Engineer: The site on this Sordariomycetes pheromone puts a greasy helix beside a loop rich in polar groups, with acidic side chains on both fronts. How does a nanobody satisfy all that?

The target sequence is MAKLFAIILATVAAISGVQAQSCPGNARLCGSEIVNDYQCVERASLIFLTPVGNEPEDCIFPTNEFGEPQARGTACCAIGRCTPSGNSAICD

The starting nanobody is QVQLVESGGGLVQPGRSLRLSCAASGYDVRDFSTAWYRQAPGKQRELVASIFSDGVTGYADSVKGRFTISRDNGKNTVYLQMNSLKPEDTAVYYCNVGFGKYWGQGTQVTVSS

Computed backbone of the complex, before any changes:
Amino acid sequence: MAKLFAIILATVAAISGVQAQSCPGNARLCGSEIVNDYQCVERASLIFLTPVGNEPEDCIFPTNEFGEPQARGTACCAIGRCTPSGNSAICD
Amino acid sequence: QVQLVESGGGLVQPGRSLRLSCAASGYDVRDFSTAWYRQAPGKQRELVASIFSDGVTGYADSVKGRFTISRDNGKNTVYLQMNSLKPEDTAVYYCNVGFGKYWGQGTQVTVSS
């Protein structure tokens, strides 16, 4: 009976908020890493931090000690030129 | 233990205002982003507004100029001021902290004649 229904109700709310991993703290990360590799911030949120005229995937976002991306210090590379490098991404 | 308490939802006429509150305990609202999401019946959940830990704010295009997110650090509370409400704003509004780490239970906003 309620096995699947109860699971669906609990997991819908839990999946939406559950176990979102923090990004690495005190790092500089490409938006591509954040969205596609770490999956620690959804793309829609990163767009809010992205300078107008740029795709988040091509920008470098600094993170604070808790792994939270910041607008301050975000810098964008040319299209396709943001290169992950551990916790210190570069524009190449 | 992190707790988020949402309040301020209700039934209002188009063109009126509501203020939603997300009162947080168990962490400092300055350390993590807070976002408001909304979900209408039969629709996907959508990001409405965010205030990031460094204080920068962002808004979905559908609410820019009408909604304002703000933070009162002394009360450890994040607000969403919703002005010029439209029927399309009808949804359950959820407070979210830390990019999906913790979610409130939601507060219903209904905009109807």

Analyst: Every structure and outcome here is a model prediction, so experiments might show different effects on binding. Numbering runs sequentially along each chain, without an antibody scheme, and all mutations are in the binder. Initially, binder L47, S50 and F52 cover the target's helix around F48. Binder residues 31 to 33, S53, D54 and V56 follow the target from N64 to R72, while binder F99 lies between helix and loop.

Engineer: True or false: S33K/S53H strengthens binding.

Analyst: False; predicted binding is far weaker. Binder S33 hydrogen-bonds to target E68, and S53 to target N64 and Q70. The mutant cannot be placed reliably. Larger side chains may crowd these polar contacts, but neither mutation can be blamed individually.

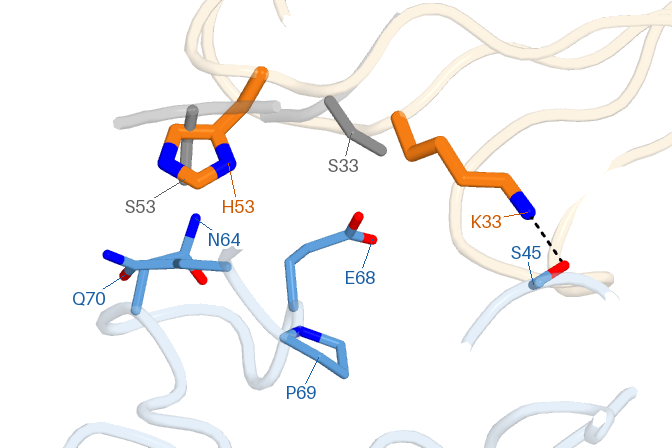
S33K/S53H near target N64, E68 and Q70, with old side chains gray, new ones orange and target residues blue. Dashes in these pictures mark polar contacts in a single prediction; only those that persist from model to model count as bonds in the text.

Engineer: If G98K went in, would the complex be more or less stable?

Analyst: Less stable, by prediction. In CDR3, G98 only grazes target E68. Lysine forms no salt bridge with it, merely brushing it and target S22, while binder K101 loses its hydrogen bond to S22. The added charge seems to find no useful partner.

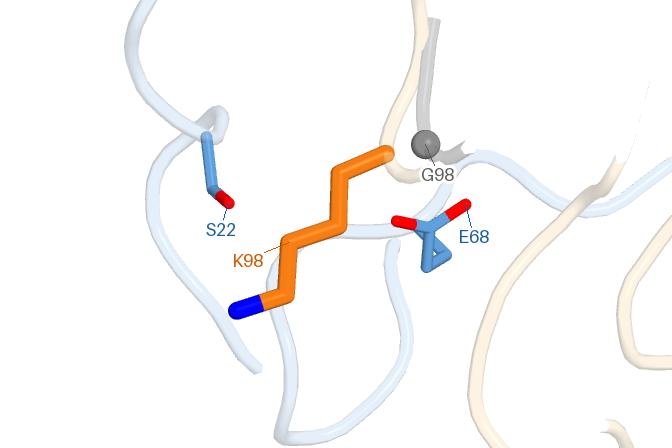
G98K with target S22 and E68.

Engineer: What happens to binding if we go with K101R?

Analyst: Nothing really; predicted binding is roughly unchanged. Arginine keeps the positive charge and the hydrogen bond to target S22. The starting design remains the baseline.

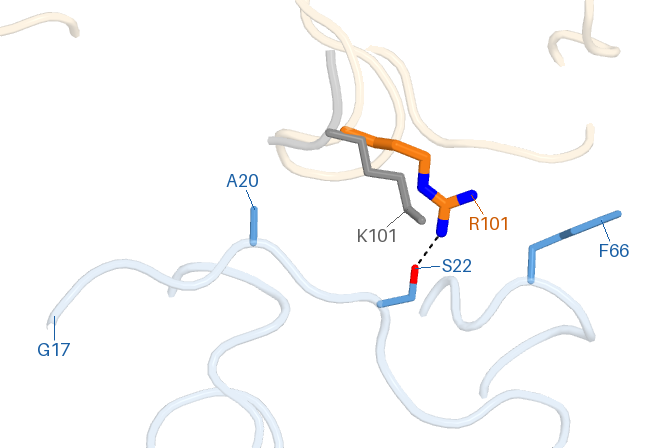
K101R with target A20, S22 and F66.

Engineer: In which direction does G58F push binding?

Analyst: Nowhere; the prediction stays put. The CDR2 glycine hardly reaches target F48, whereas phenylalanine rests against it. But the binder shifts, gaining contacts with target S22, L49 and R72 while its framework residues Y37 and L47 lose target E42 and A44. The trade appears even, and G58 stays.

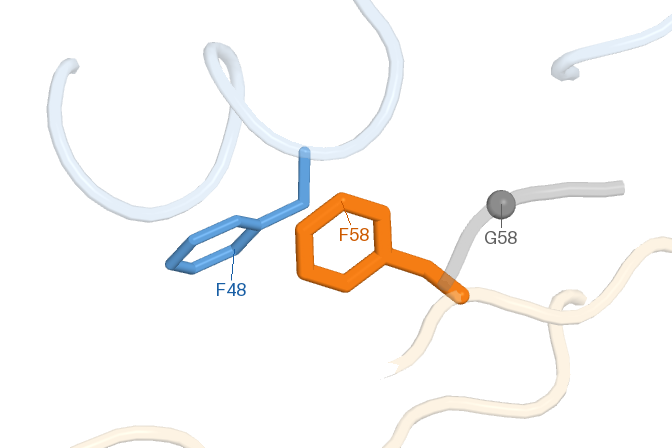
G58F with target F48.

Engineer: True or false: F32H strengthens binding.

Analyst: True, predicted binding improves. Histidine keeps this CDR1 position's packing against target F66 and E68 and adds a hydrogen bond to E68. A polar ring plausibly suits a surface that is part aromatic, part acidic, even though binder S33 loses its side-chain bond to E68 and K101 its bond to target S22. This becomes the baseline.

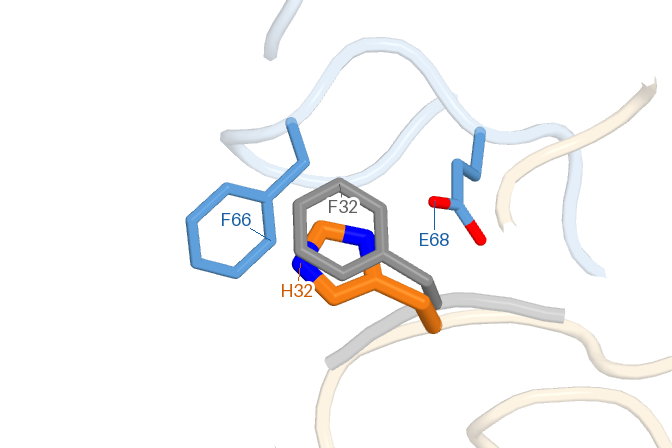
F32H with target F66 and E68.

Engineer: With F99D, would the complex be more or less stable?

Analyst: Much less stable in the model. Binder F99 lies against target V41, S45, E68 and P69. Aspartate gives up that packing and brings a negative charge close to E68, both likely costs. The binder moves, and S33 regaining its bond to E68 does not compensate.

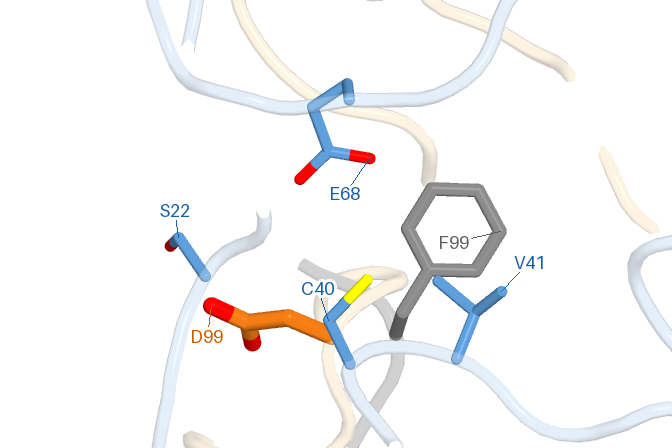
F99D with target V41 and E68, the old binder superimposed on the new pose.

Engineer: What happens with S33N/F99D?

Analyst: Predicted binding improves, giving a new baseline with both mutations. Asparagine retains serine's backbone bond to target E68 and adds hydrogen bonds to target Q70 and the P69 backbone. In a shifted pose, binder D99 touches target V41, though still close to E68's charge, and binder K101 regains target S22. Against F99D alone, S33N makes the difference, probably because its longer amide reaches further along the loop. Whether D99 itself helps is unresolved.

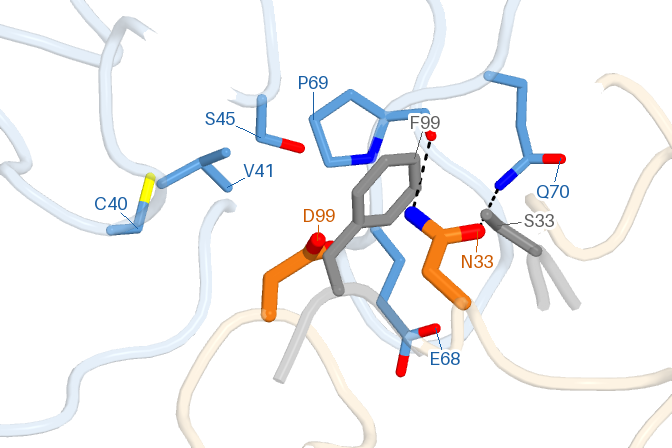
S33N/F99D with target V41, E68, P69 and Q70.

Engineer: Which way does D54L push binding?

Analyst: Sharply downward, the model says, with no dependable pose. Binder D54, in CDR2, nestles against target Q70 and R72 and hydrogen-bonds to the backbone of A71 and R72. Leucine is similar in size, but its side chain cannot accept hydrogen bonds, which probably explains the loss.

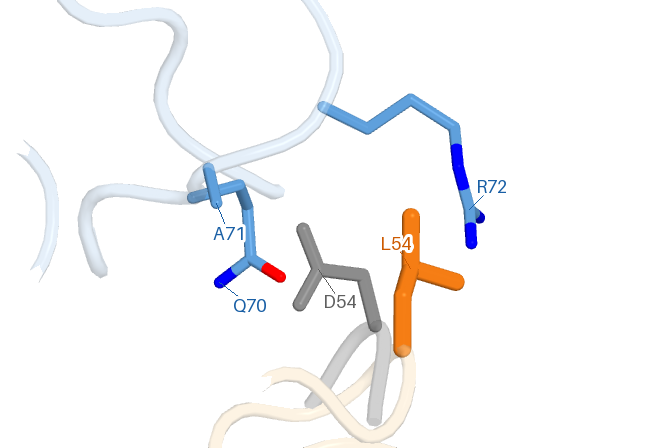
D54L overlaid on the baseline pose, with target Q70, A71 and R72.

Engineer: True or false: D54Q/G98D strengthens binding.

Analyst: False; it is predicted to be far weaker, and the mutant's position is uncertain. Glutamine may be too long to reproduce D54's bonds to the target backbone, while aspartate at 98 adds an acid near target E68. Either could be responsible.

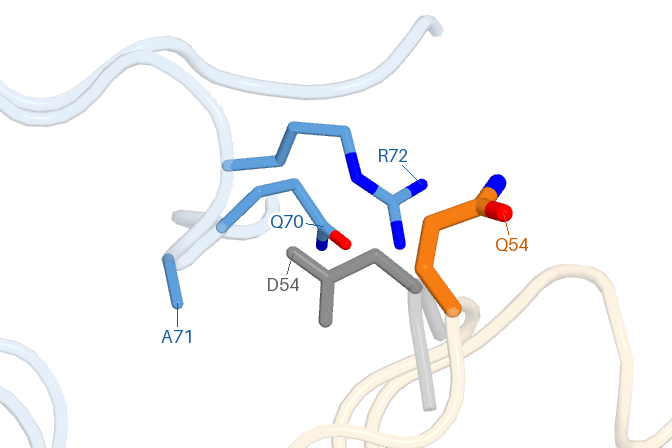
D54Q overlaid on the baseline pose, with target Q70, A71 and R72.

Engineer: Would G58S/G98D make the complex more or less stable?

Analyst: Far less stable, as computed, again without a reliable placement. Both glycines make only glancing contact, G58 with target F48 and G98 with target E68. G98D is common to this mutant and the previous one, so charge repulsion is a suspect, but it is never isolated.

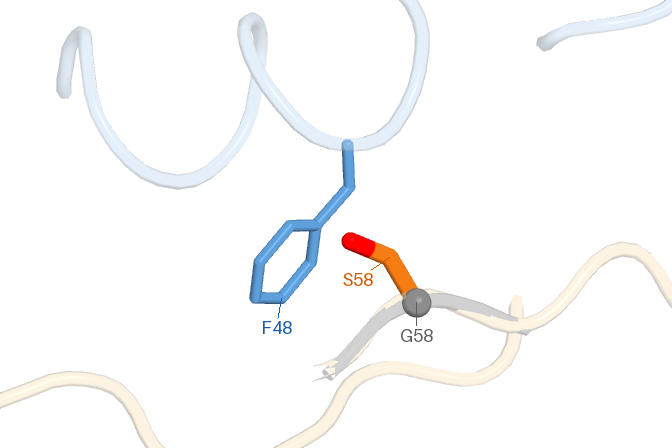
G58S overlaid on the baseline pose, with target F48.

Engineer: What happens if we go with V56Y?

Analyst: Modelled binding improves. The CDR2 valine touches target A71, while tyrosine also reaches L49, spanning loop and helix. That extra hydrophobic contact seems to outweigh a salt bridge lost between binder R45 and target E42 as the pose adjusts. Y56 joins the baseline.

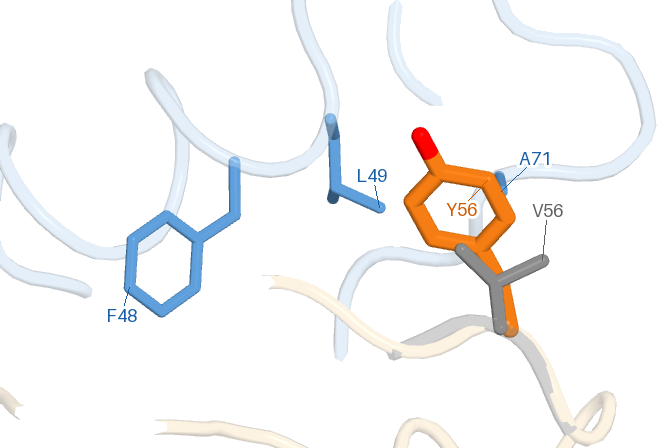
V56Y with target F48, L49 and A71.

Engineer: In which direction does D54L push binding on this baseline?

Analyst: Steeply downward again in the prediction, with no trustworthy pose. D54 still bonds to the backbone of target A71 and R72, and the nearby tyrosine apparently cannot make up for losing that.

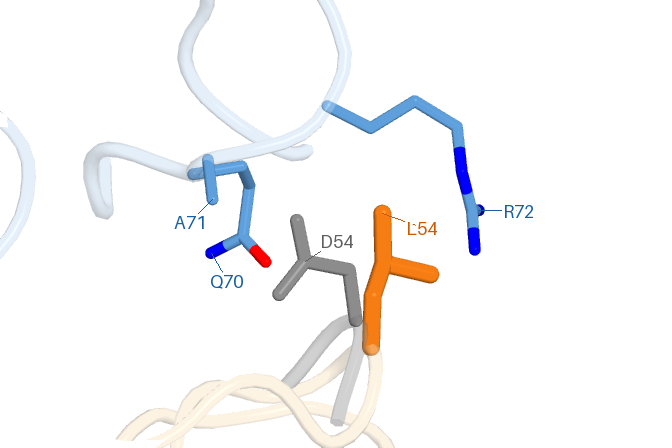
D54L overlaid on the Y56 baseline pose, with target Q70, A71 and R72.

Engineer: True or false: D99Y strengthens binding.

Analyst: False; predicted binding gets weaker. Tyrosine removes the like charge near target E68, keeps contact with V41 and E68, adds S45 and P69, and bonds to P69's backbone. Yet the binder shifts: N33 loses its bonds to target P69 and Q70, and S53 its backbone bond to Q70. A locally attractive ring seems to disrupt a more valuable network.

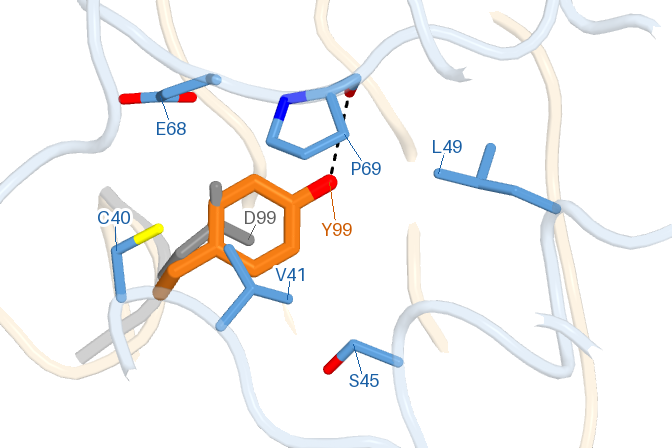
D99Y with target V41, S45, E68 and P69.

Engineer: If Y59F went in, would the complex be more or less stable?

Analyst: About equally stable, by prediction. Either ring at this CDR2 position only skims target F48, so the hydroxyl seems dispensable. Binder R45 regains its salt bridge to target E42 without evident benefit, and Y59 stays.

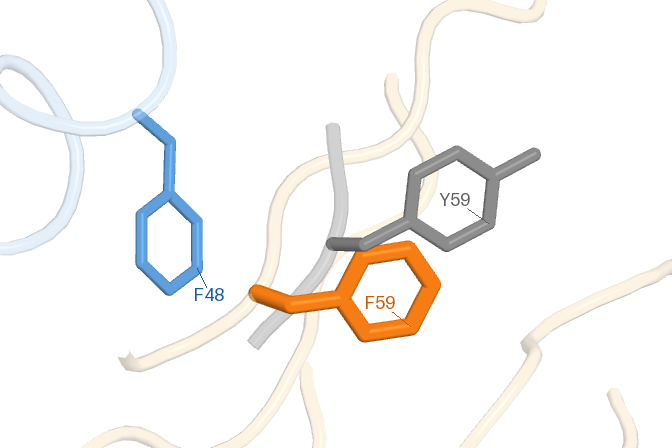
Y59F with target F48.

Engineer: What happens with D54G/D99T?

Analyst: Predicted binding gets much weaker. Glycine loses D54's bonds to the target loop and scarcely meets Q70. Threonine exchanges target V41 and E68 for C40, and in the altered pose binder K101 leaves its hydrogen bond to target S22. Losing D54 fits the earlier mutants, but T99 may contribute.

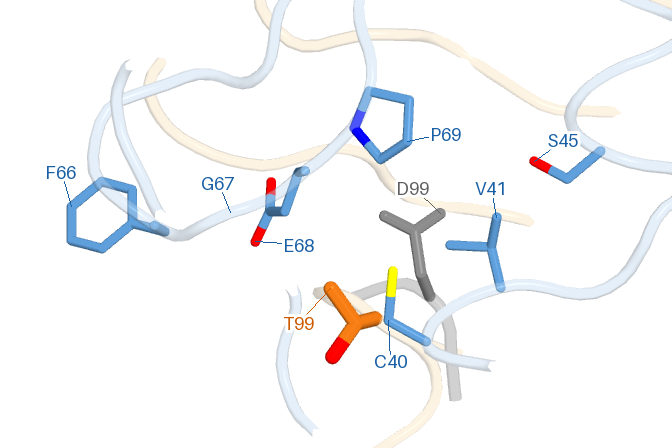
D99T with target C40, V41 and E68.

Engineer: Which way does H32F/K101E push binding?

Analyst: Far downward in the model, which finds no convincing pose. Phenylalanine cannot make H32's hydrogen bond to target E68. Binder K101 by now bonds to target S22 and the F66 backbone and forms a salt bridge with E68, so glutamate would likely turn attraction into repulsion. Their separate shares are unknown.

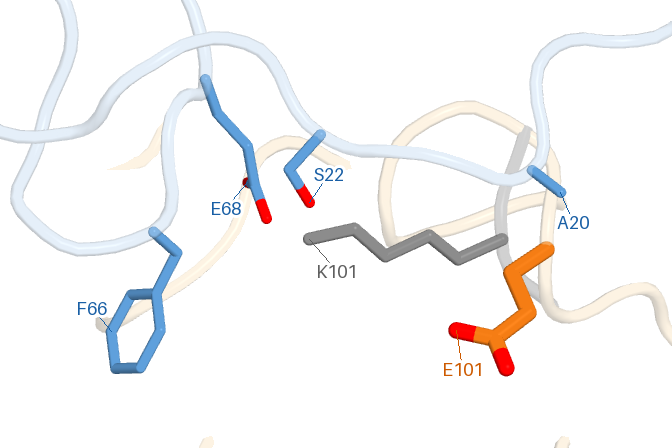
K101E overlaid on the baseline pose, with target S22, F66 and E68.

Engineer: True or false: Y56L strengthens binding.

Analyst: False; computed binding is far weaker. Leucine, like the original valine, touches target A71 but misses L49. The pose changes, and binder S53 loses its backbone bond to target Q70, though the bridge from binder R45 to target E42 returns. Reach seems to matter more than greasiness alone.

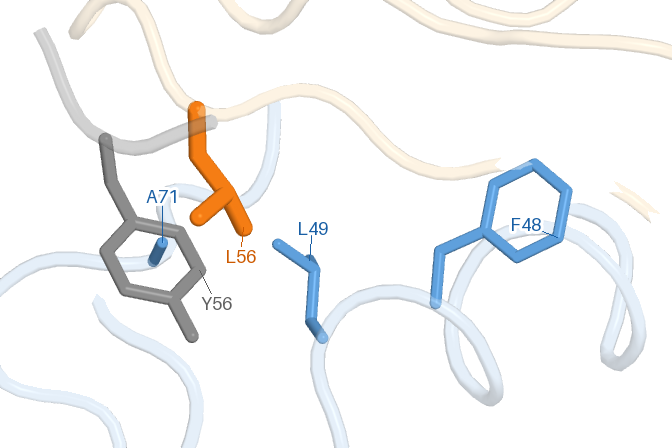
Y56L with target F48, L49 and A71.

Engineer: Which design comes out best overall?

Analyst: F32H/S33N/V56Y/F99D, with a confidently modelled interface and far better predicted binding than the start.

Its sequence is QVQLVESGGGLVQPGRSLRLSCAASGYDVRDHNTAWYRQAPGKQRELVASIFSDGYTGYADSVKGRFTISRDNGKNTVYLQMNSLKPEDTAVYYCNVGDGKYWGQGTQVTVSS

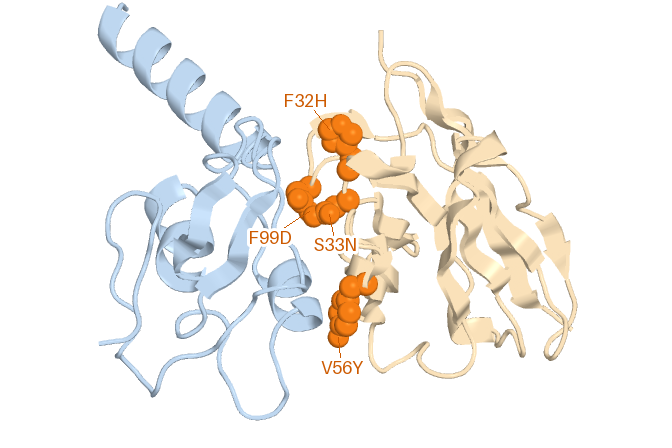
The final complex, target pale blue and binder pale orange, with side chains that differ from the start as orange spheres.

Engineer: So what does this target want from a binder?

Analyst: The predictions favor hydrogen bonding along the target's loop: binder H32 to E68, N33 to P69 and Q70, S53 to N64 and Q70, and a short acceptor, D54, to the A71 and R72 backbone. They favor a long aromatic at binder position 56, joining target A71 to L49, and a positive residue at 101, near target S22 and E68. Binder L47 and F52 cover the helix and Y37 bonds to target E42, though none of them is varied.

The models argue against replacing D54, shortening Y56, or enlarging 33 and 53 together. Position 98 looks safest as glycine, and aspartate at 99 is favored only in company with N33. Above all, they discourage buying a new contact at the price of the hydrogen bonds to the target's loop.